# Self-Test: Fitting a Nanobody to a Mixed Acidic and Aromatic Surface

The target is an integron gene cassette protein, and the site in question poses an awkward chemical problem. Carboxylates, which favor polar or positively charged partners, sit among tryptophan, phenylalanine and valine side chains, which favor greasy ones, and glycines leave little side chain to hold. A binder must satisfy both characters without crowding itself out.

The binder is a nanobody (VHH), which reaches its target mainly through three loops, CDR1 to CDR3. Every structure here, and every verdict on binding, is computed: a structure prediction model builds the complex and its scoring of the interface supplies the call, so nothing has been measured.

Target sequence: MEATAQQVAEWMVSEIQAKGVVHQSDVIAYVRAHFGEAFVFVNERGNASLDKEVKKAFRKLHRGRIAWDRDGFCWGWT

Starting nanobody sequence: QVQLQESGGGLVQAGGSLRLSCAASGSSIRRYVLGWYRQAPGKQRELVAAILSNGIAVYANSVKGRFTISRDNAANTVYLQMNSLKPEDTAVYYCNVNRYYNERWYEDYWGQGTQVTVSS

The two are predicted to dock like this:
Amino acid sequence: MEATAQQVAEWMVSEIQAKGVVHQSDVIAYVRAHFGEAFVFVNERGNASLDKEVKKAFRKLHRGRIAWDRDGFCWGWT
Amino acid sequence: QVQLQESGGGLVQAGGSLRLSCAASGSSIRRYVLGWYRQAPGKQRELVAAILSNGIAVYANSVKGRFTISRDNAANTVYLQMNSLKPEDTAVYYCNVNRYYNERWYEDYWGQGTQVTVSS
């Protein structure tokens, strides 16, 4: 059975809630290993990023409870 | 390289307060995520509080309402105000400064720790 973007986003919200602060690089590594490469792409700068459908589902799920830190490349559970 | 020095630990009665400080040297902490972690005997190190580079604070559930993390970028220092201390807060408290740019490049600095002991 293939994972969905919704399932990835649900895991992300749960992980961030449990740990408080989670780095994007750790999320990408886990997503590759446990959900599959389809949810990760390499952008034009050579950096891995999450698929747009994962990001969309993620924003909908956390409803502002999770903050992004652009300079720290991490999420925090507020 | 960033070097970190914690201070402010000690012995305190339950219900008391302590303020931890972590002075950073070597580089500005402005763009870093700053945190306090603790490790009690026989337990894994756990997040107590973090403050993001944009100023948003994150707390473990066990300390919400009692502890306050703050940063002073001009002083290159992070603080943890600990109020209403309980015996279960007894641990070594570690300062952390980190920034993760991508999968292969990150900076992660730790202090040596300061002991906090809360007695009945």

Residues are numbered sequentially along each chain. In the starting model, the binder's CDR2 does much of the work: Leu52 lies against target Asp69, Ser53 hydrogen-bonds to Asp69, Asn54 hydrogen-bonds to the backbone of Trp68, Ile56 touches Ala67, and Val58 covers Gly20, Val21 and Gly76. From CDR1, Arg31 forms a salt bridge with target Asp71. From CDR3, Asn98 and Tyr100 meet His23, Arg99 reaches the backbone of Asp71, Tyr101 rests on Phe73, and Glu103 pairs with Arg32.

Each candidate below is built on the reference, meaning the best design so far. Try to answer each question before reading on.

## 1. Candidate p.Ser53Tyr

Explain how p.Ser53Tyr, in CDR2, changes binding to the target.

Result: It is predicted to erode binding, and the starting design remains the reference. Ser53 hydrogen-bonds to target Asp69 through both its backbone and its side chain. The model cannot place Tyr53 reliably, so neither bond can be counted on. A likely reason is size: a large aromatic ring replaces a very small side chain that was already well matched to the carboxylate.

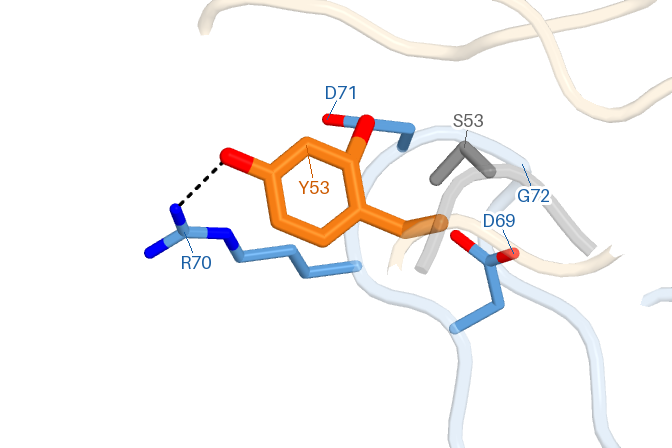
Close-up of p.Ser53Tyr with target residues Asp69, Arg70, Asp71 and Gly72; the old side chain is gray, the new one orange and the target's residues blue. The close-ups each come from a single predicted structure, whose polar contacts are dashed; the description keeps to bonds found in a majority of the models.

## 2. Candidate p.Ile56Leu

Is this binder improved by p.Ile56Leu, also in CDR2?

Result: It appears not; binding is predicted to worsen, and the reference is unchanged. Ile56 rests against target Ala67, a small hydrophobic partner. Leu56 is just as greasy and has the same number of atoms, yet the model gives it no dependable position. The difference may lie in where the side chain branches, though the contacts alone do not establish this.

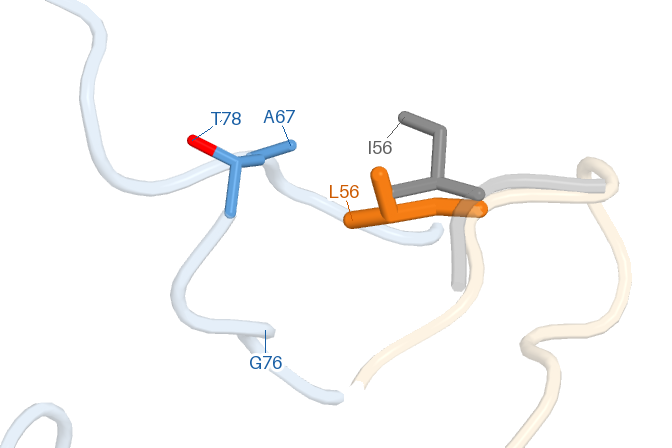
Close-up of p.Ile56Leu with target residues Ala67, Gly76 and Thr78.

## 3. Candidate p.Asn98Tyr

Will p.Asn98Tyr, in CDR3, let the binder engage the target more strongly?

Result: No, about as strongly, according to the model, so the mutation is not carried forward. Asn98 hydrogen-bonds to target His23. Tyr98 gives up that bond and instead lies against His23, Gly72 and Cys74. Elsewhere, Val33 and Leu47 gain contacts with Asp69 and Val21, while Asn54, Ile56 and Arg99 lose theirs with Trp68, Ala67 and Asp71. The aromatic surface gained plausibly offsets the polar contacts lost.

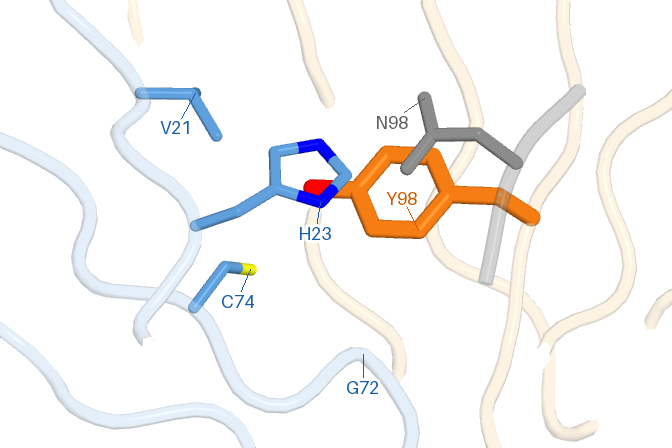
Close-up of p.Asn98Tyr with target residues Val21, His23, Gly72 and Cys74.

## 4. Candidate p.Ser53Thr

Would you expect p.Ser53Thr, in CDR2, to destabilise the binder–target complex?

Result: No, the complex is likely stabilised, and by a large predicted margin. This candidate becomes the new reference. Thr53 keeps both of Ser53's hydrogen bonds to target Asp69 and adds packing against Asp69 and Asp71. The probable benefit is one extra methyl group, which adds contact while the hydroxyl is retained. The gain comes even though Arg31 loses its salt bridge with Asp71 in the new model. Tyr100, meanwhile, picks up Ser25 and Phe73.

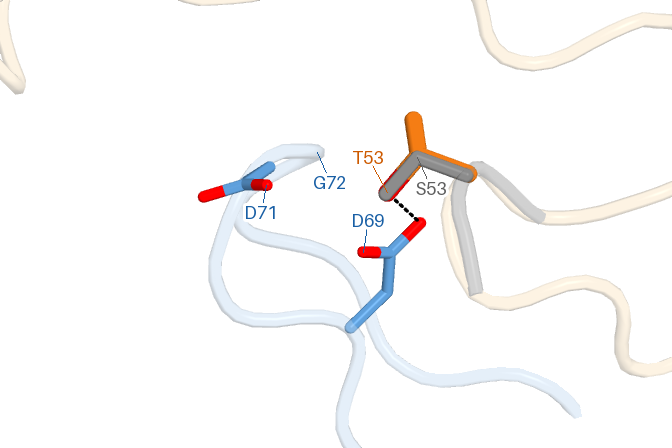
Close-up of p.Ser53Thr with target residues Asp69, Asp71 and Gly72.

## 5. Candidate p.Leu52Phe

Indicate whether p.Leu52Phe, in CDR2 of the new reference, raises, lowers, or preserves binding to the target.

Result: Lowers it, by a large predicted margin; the reference keeps Leu52. Leu52 lies against target Val21 and Asp69. Phe52 touches more of the target, including Ala67, Trp68, Cys74, Trp75 and Gly76, but loses Val21. Meanwhile Asn54 drops its bond to the Trp68 backbone and Tyr100 its bond to Ser25. The larger ring may be displacing its neighbors, so a longer list of contacts need not mean a better fit.

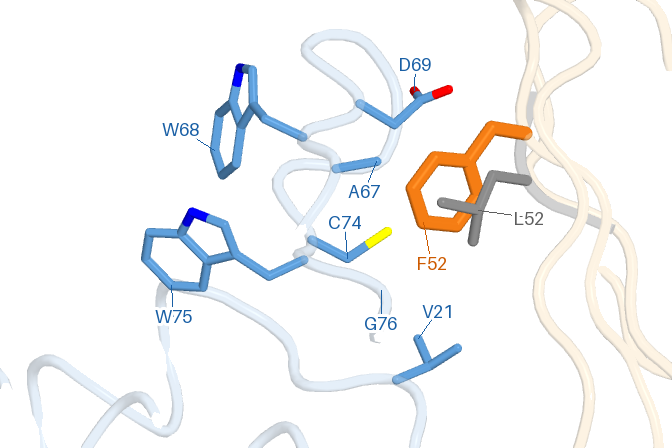
Close-up of p.Leu52Phe with target residues Val21, Ala67, Trp68, Asp69, Cys74, Trp75 and Gly76.

## 6. Candidate p.Arg104His

Explain how p.Arg104His, in CDR3, changes binding to the target.

Result: It is predicted to leave binding as it is, and the mutation is not adopted. Arg104 only grazes target Asn47, and His104 makes no lasting contact at all. Nearby, Glu103 loses its interactions with Arg45 and Asn47, and Tyr106 moves off His23. Those losses might suggest a penalty, and the contacts do not explain why none is predicted.

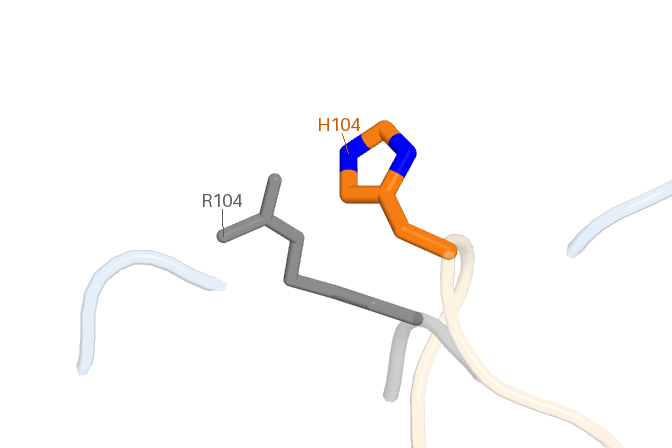
Close-up of p.Arg104His, with the old binder laid onto the new pose; no target residue is close enough to be drawn.

## 7. Candidate p.Tyr100Pro

Is this binder improved by p.Tyr100Pro, in CDR3?

Result: It appears so; binding is predicted to be plainly better, and this candidate, carrying Thr53 and Pro100, becomes the reference. Tyr100 lies against target His23 and Phe73 and hydrogen-bonds to Ser25. Pro100 gives all that up and rests only on Gly72. In exchange, Glu103 settles on Asn47, and Tyr106 both packs on and hydrogen-bonds to Asp26. Perhaps the smaller side chain makes room for these neighbors.

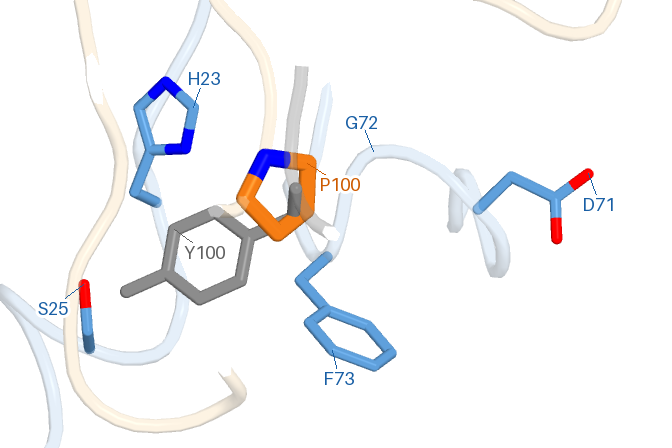
Close-up of p.Tyr100Pro with target residues His23, Ser25, Asp71, Gly72 and Phe73.

## 8. Candidate p.Asn98Gln

Will p.Asn98Gln, in CDR3, let the binder engage the target more strongly?

Result: No, about as strongly, in the model's estimate, and the reference stands. In this reference Asn98 makes only slight contact with target His23, and Gln98 makes none that lasts. The backbones of Asn102 and Glu103 gain hydrogen bonds to His23 and Ser25, with no predicted benefit overall. Since both residues are neutral amides and the original contact is faint, a small effect is unsurprising.

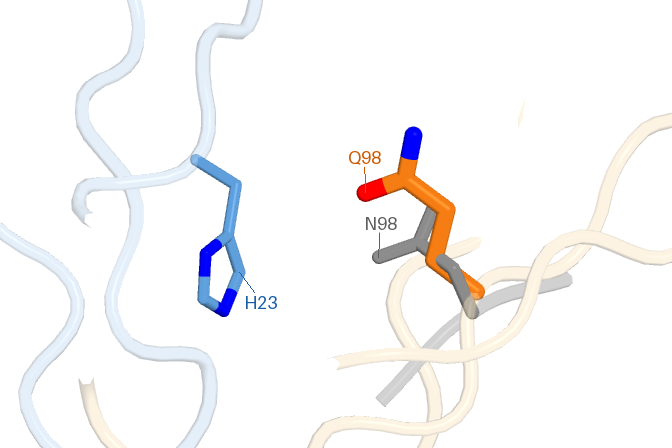
Close-up of p.Asn98Gln with target residue His23.

## 9. Candidate p.Arg104His, on the newer reference

Would you expect p.Arg104His, now in the background of Thr53 and Pro100, to destabilise the binder–target complex?

Result: No, complex stability likely stays the same, and Arg104 is retained. Here Arg104 just brushes target Ser25, whereas His104 hydrogen-bonds to Asn47 and lies against Asn47 and Ala48. These look like useful additions, yet no gain is predicted, and the contacts do not say why.

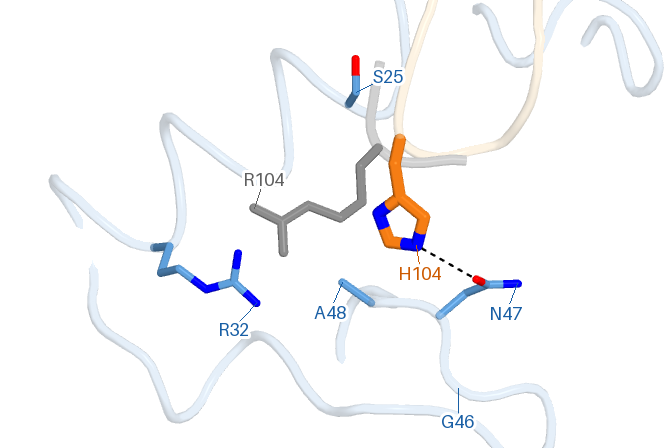
Close-up of p.Arg104His with target residues Ser25, Arg32, Gly46, Asn47 and Ala48.

## 10. Candidate p.Tyr106Ser

Indicate whether p.Tyr106Ser, in CDR3, raises, lowers, or preserves binding to the target.

Result: Preserves it, by prediction, so the reference does not change. Tyr106 lies against target His23 and Asp26 and hydrogen-bonds to Asp26. Ser106 is too short to keep much of this and merely skims His23. Ile56 regains its contact with Ala67, which may make up part of the loss. The Tyr106 contacts, though numerous, seem dispensable.

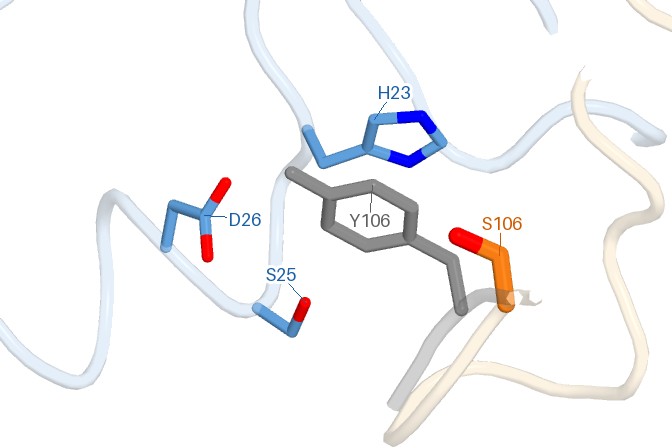
Close-up of p.Tyr106Ser with target residues His23, Ser25 and Asp26.

## 11. Candidate p.Asn54Ser

Explain how p.Asn54Ser, in CDR2, changes binding to the target.

Result: It is expected to leave binding as it is, and Asn54 stays in the reference. Asn54 sits against target Asp69; Ser54, being shorter, has only a light touch on it. Both side chains are small, polar and uncharged, which plausibly explains why the swap matters so little.

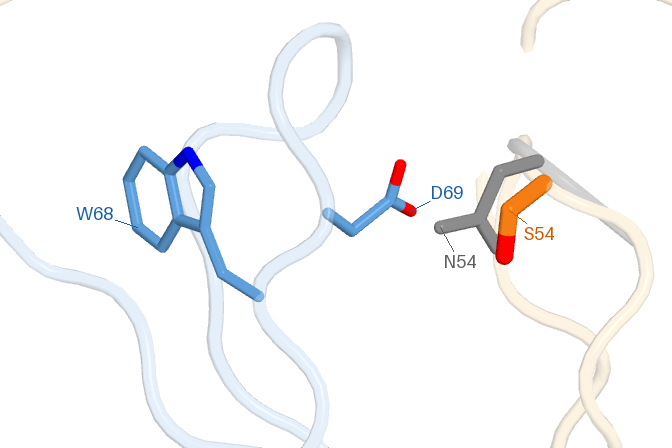
Close-up of p.Asn54Ser with target residues Trp68 and Asp69.

## 12. Candidate p.Asn102Asp

Is this binder improved by p.Asn102Asp, in CDR3?

Result: It appears not; no real change is predicted, and the mutation is left out. Asn102 and Asp102 alike come only marginally near target Phe73. The mutation adds a negative charge at nearly constant size, but with so little contact the charge probably has little to act on. Ile56 again meets Ala67, without a predicted gain.

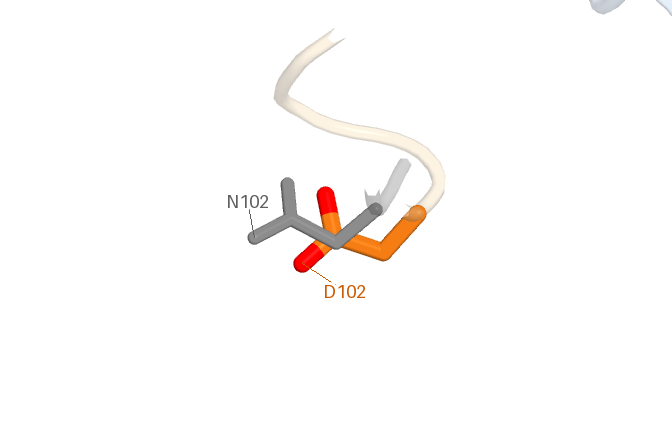
Close-up of p.Asn102Asp; no target residue is close enough to be drawn.

## 13. Candidate p.Tyr106Lys

Will p.Tyr106Lys, in CDR3, let the binder engage the target more strongly?

Result: No, far less strongly, the model predicts, and the reference keeps Tyr106. Lys106 still lies against target His23 but loses both the packing and the hydrogen bond with Asp26. That loss cannot be the whole story, because Ser106 loses them too at no predicted cost. What sets lysine apart is its long, positively charged side chain, which may be poorly accommodated here.

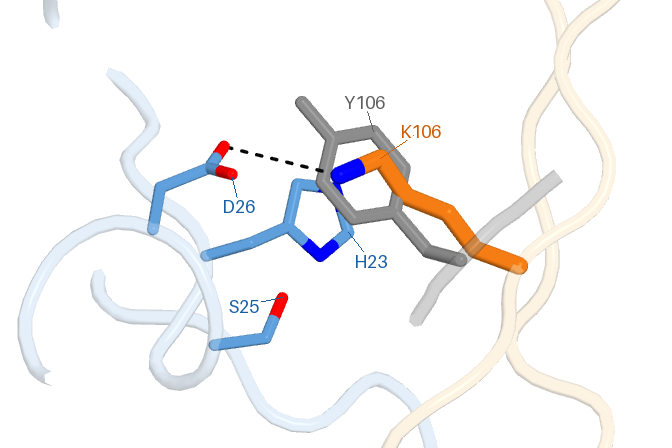
Close-up of p.Tyr106Lys with target residues His23, Ser25 and Asp26.

## 14. Candidate p.Val33Arg

Would you expect p.Val33Arg, in CDR1, to destabilise the binder–target complex?

Result: Yes, the complex is likely destabilised, and by a large margin, so Val33 remains. Val33 makes only light contact with target Asp69, Gly72 and Cys74. Arg33 might be imagined pairing with Asp69, but the model finds no trustworthy position for it. A long, charged side chain is probably a poor replacement for a compact, hydrophobic one.

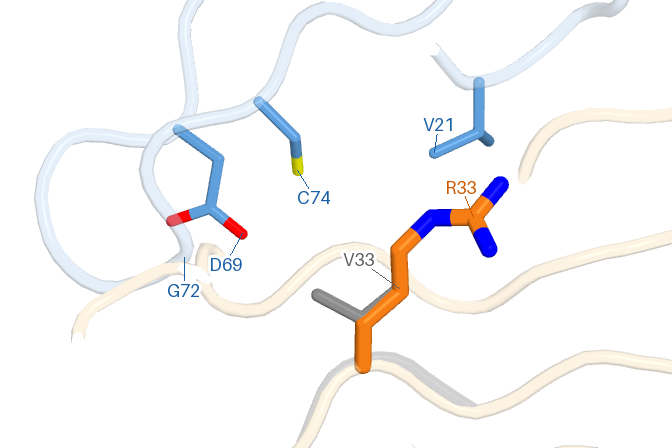
Close-up of p.Val33Arg, with the variant laid onto the earlier design's pose and target residues Val21, Asp69, Gly72 and Cys74.

## 15. Candidate p.Thr53Ile

Indicate whether p.Thr53Ile, in CDR2, raises, lowers, or preserves binding to the target.

Result: Preserves it, as predicted, and Thr53 is kept. Ile53 loses the side-chain hydrogen bond to target Asp69 but retains the backbone one, and it lies against Asp71 and Gly72. Asn54 adds a backbone hydrogen bond to Asp69. Isoleucine's added hydrophobic bulk may compensate for the missing hydroxyl.

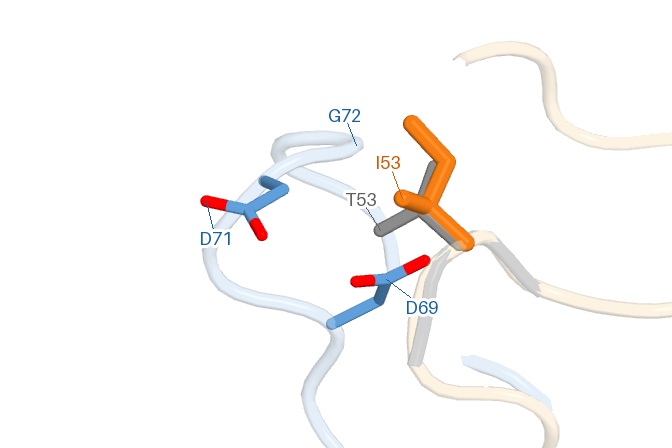
Close-up of p.Thr53Ile with target residues Asp69, Asp71 and Gly72.

## 16. Candidate p.Asn54Arg

Explain how p.Asn54Arg, in CDR2, changes binding to the target.

Result: It is predicted to erode binding, and the reference retains Asn54. Opposite charges might seem to favor arginine near target Asp69 and Asp71, but Arg54 only glances off both and forms no salt bridge. Serine is tolerated here, so arginine's greater length or its charge is the likelier problem.

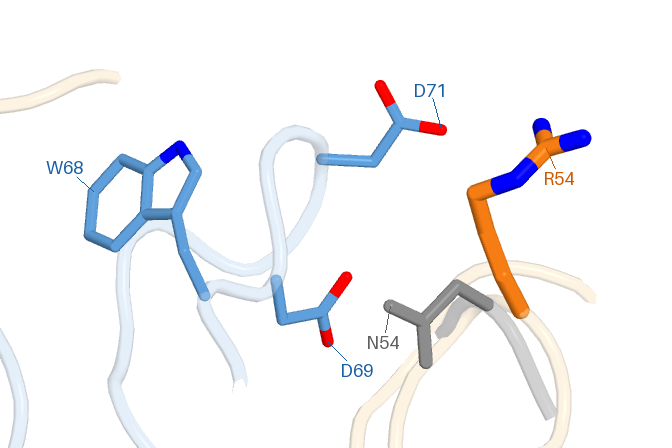
Close-up of p.Asn54Arg with target residues Trp68, Asp69 and Asp71.

## 17. Candidate p.Thr53Tyr

Is this binder improved by p.Thr53Tyr, in CDR2?

Result: It appears not; binding is predicted to be far worse, and Thr53 stays. Tyr53 keeps the backbone hydrogen bond to target Asp69 and lies against Asp69, Asp71 and Gly72, but loses the side-chain bond. Ile53 loses that bond too without a predicted penalty, so the bulk of the aromatic ring is the more likely cause.

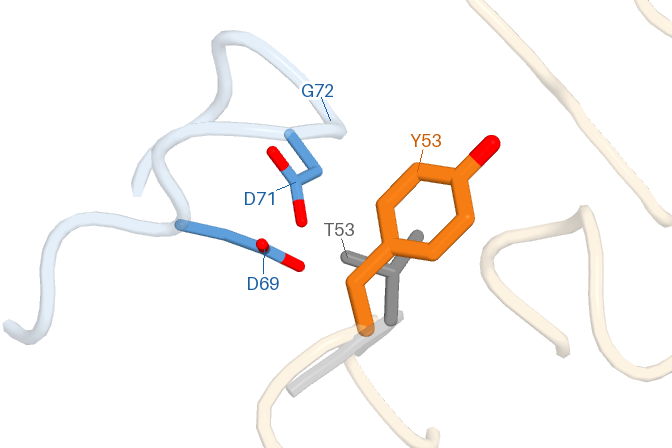
Close-up of p.Thr53Tyr with target residues Asp69, Asp71 and Gly72.

## 18. Candidate p.Leu52Trp

Will p.Leu52Trp, in CDR2, let the binder engage the target more strongly?

Result: No, far less strongly, by prediction, and Leu52 is retained. Leu52 lies snugly against target Val21 and Asp69, while Trp52 has no position the model can settle on. As with Phe52, an oversized aromatic ring is the plausible culprit.

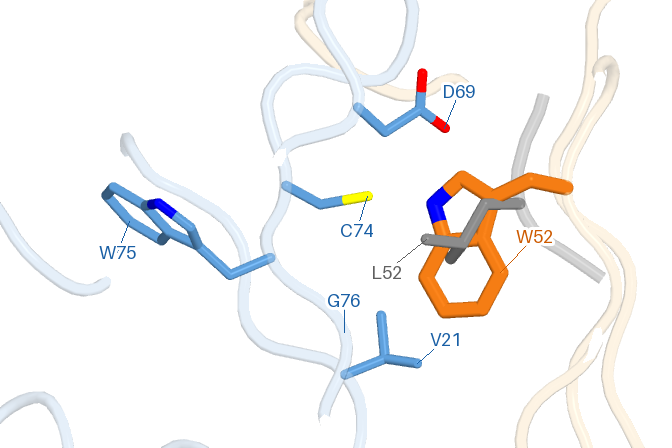
Close-up of p.Leu52Trp, with the variant laid onto the earlier design's pose and target residues Val21, Asp69, Cys74, Trp75 and Gly76.

## The best design

The overall best is the reference that carries p.Ser53Thr + p.Tyr100Pro. It is predicted to bind far better than the starting design, though the model's confidence in its interface is only moderate.

Final nanobody sequence: QVQLQESGGGLVQAGGSLRLSCAASGSSIRRYVLGWYRQAPGKQRELVAAILTNGIAVYANSVKGRFTISRDNAANTVYLQMNSLKPEDTAVYYCNVNRPYNERWYEDYWGQGTQVTVSS

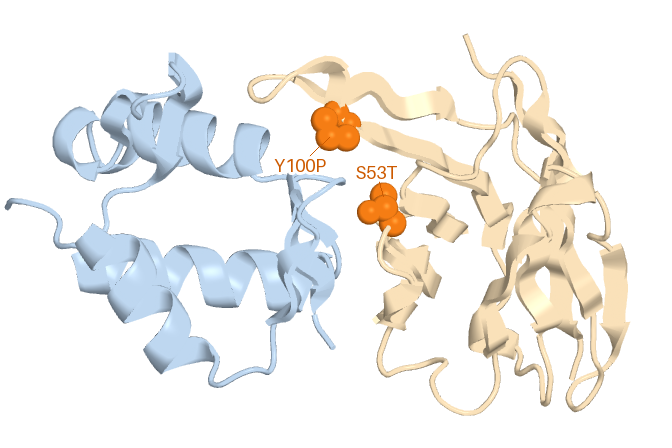
The whole final complex, with the target pale blue, the binder pale orange and the side chains that differ from the start shown as orange spheres.

## What this target wants from a binder

The predictions favor a compact, closely fitted CDR2. At position 52 they favor leucine, against target Val21 and Asp69, over phenylalanine or tryptophan. At 53 they favor threonine, which bonds to Asp69 and packs beside Asp71; isoleucine does about as well, serine is much weaker, and tyrosine fails in both backgrounds. At 54, small and polar suits, as asparagine or serine, but arginine does not. At 56, isoleucine is preferred to leucine, a comparison made only in the starting design. Val58, against Gly20, Val21, Gly76 and Trp77, looks useful but was never varied.

In CDR1, the predictions favor keeping Val33 over arginine. In CDR3, they favor proline over tyrosine at 100. Position 106 accepts tyrosine or serine but not lysine, while the changes tried at 98, 102 and 104 make little difference. Glu103 contacts Asn47 and Phe73 in the final model, but its value is untested.

The pattern to avoid is bulk or positive charge added on the strength of appearances. Aromatic neighbors do not make larger rings welcome at 52 or 53, and nearby aspartates do not make arginine welcome at 33 or 54.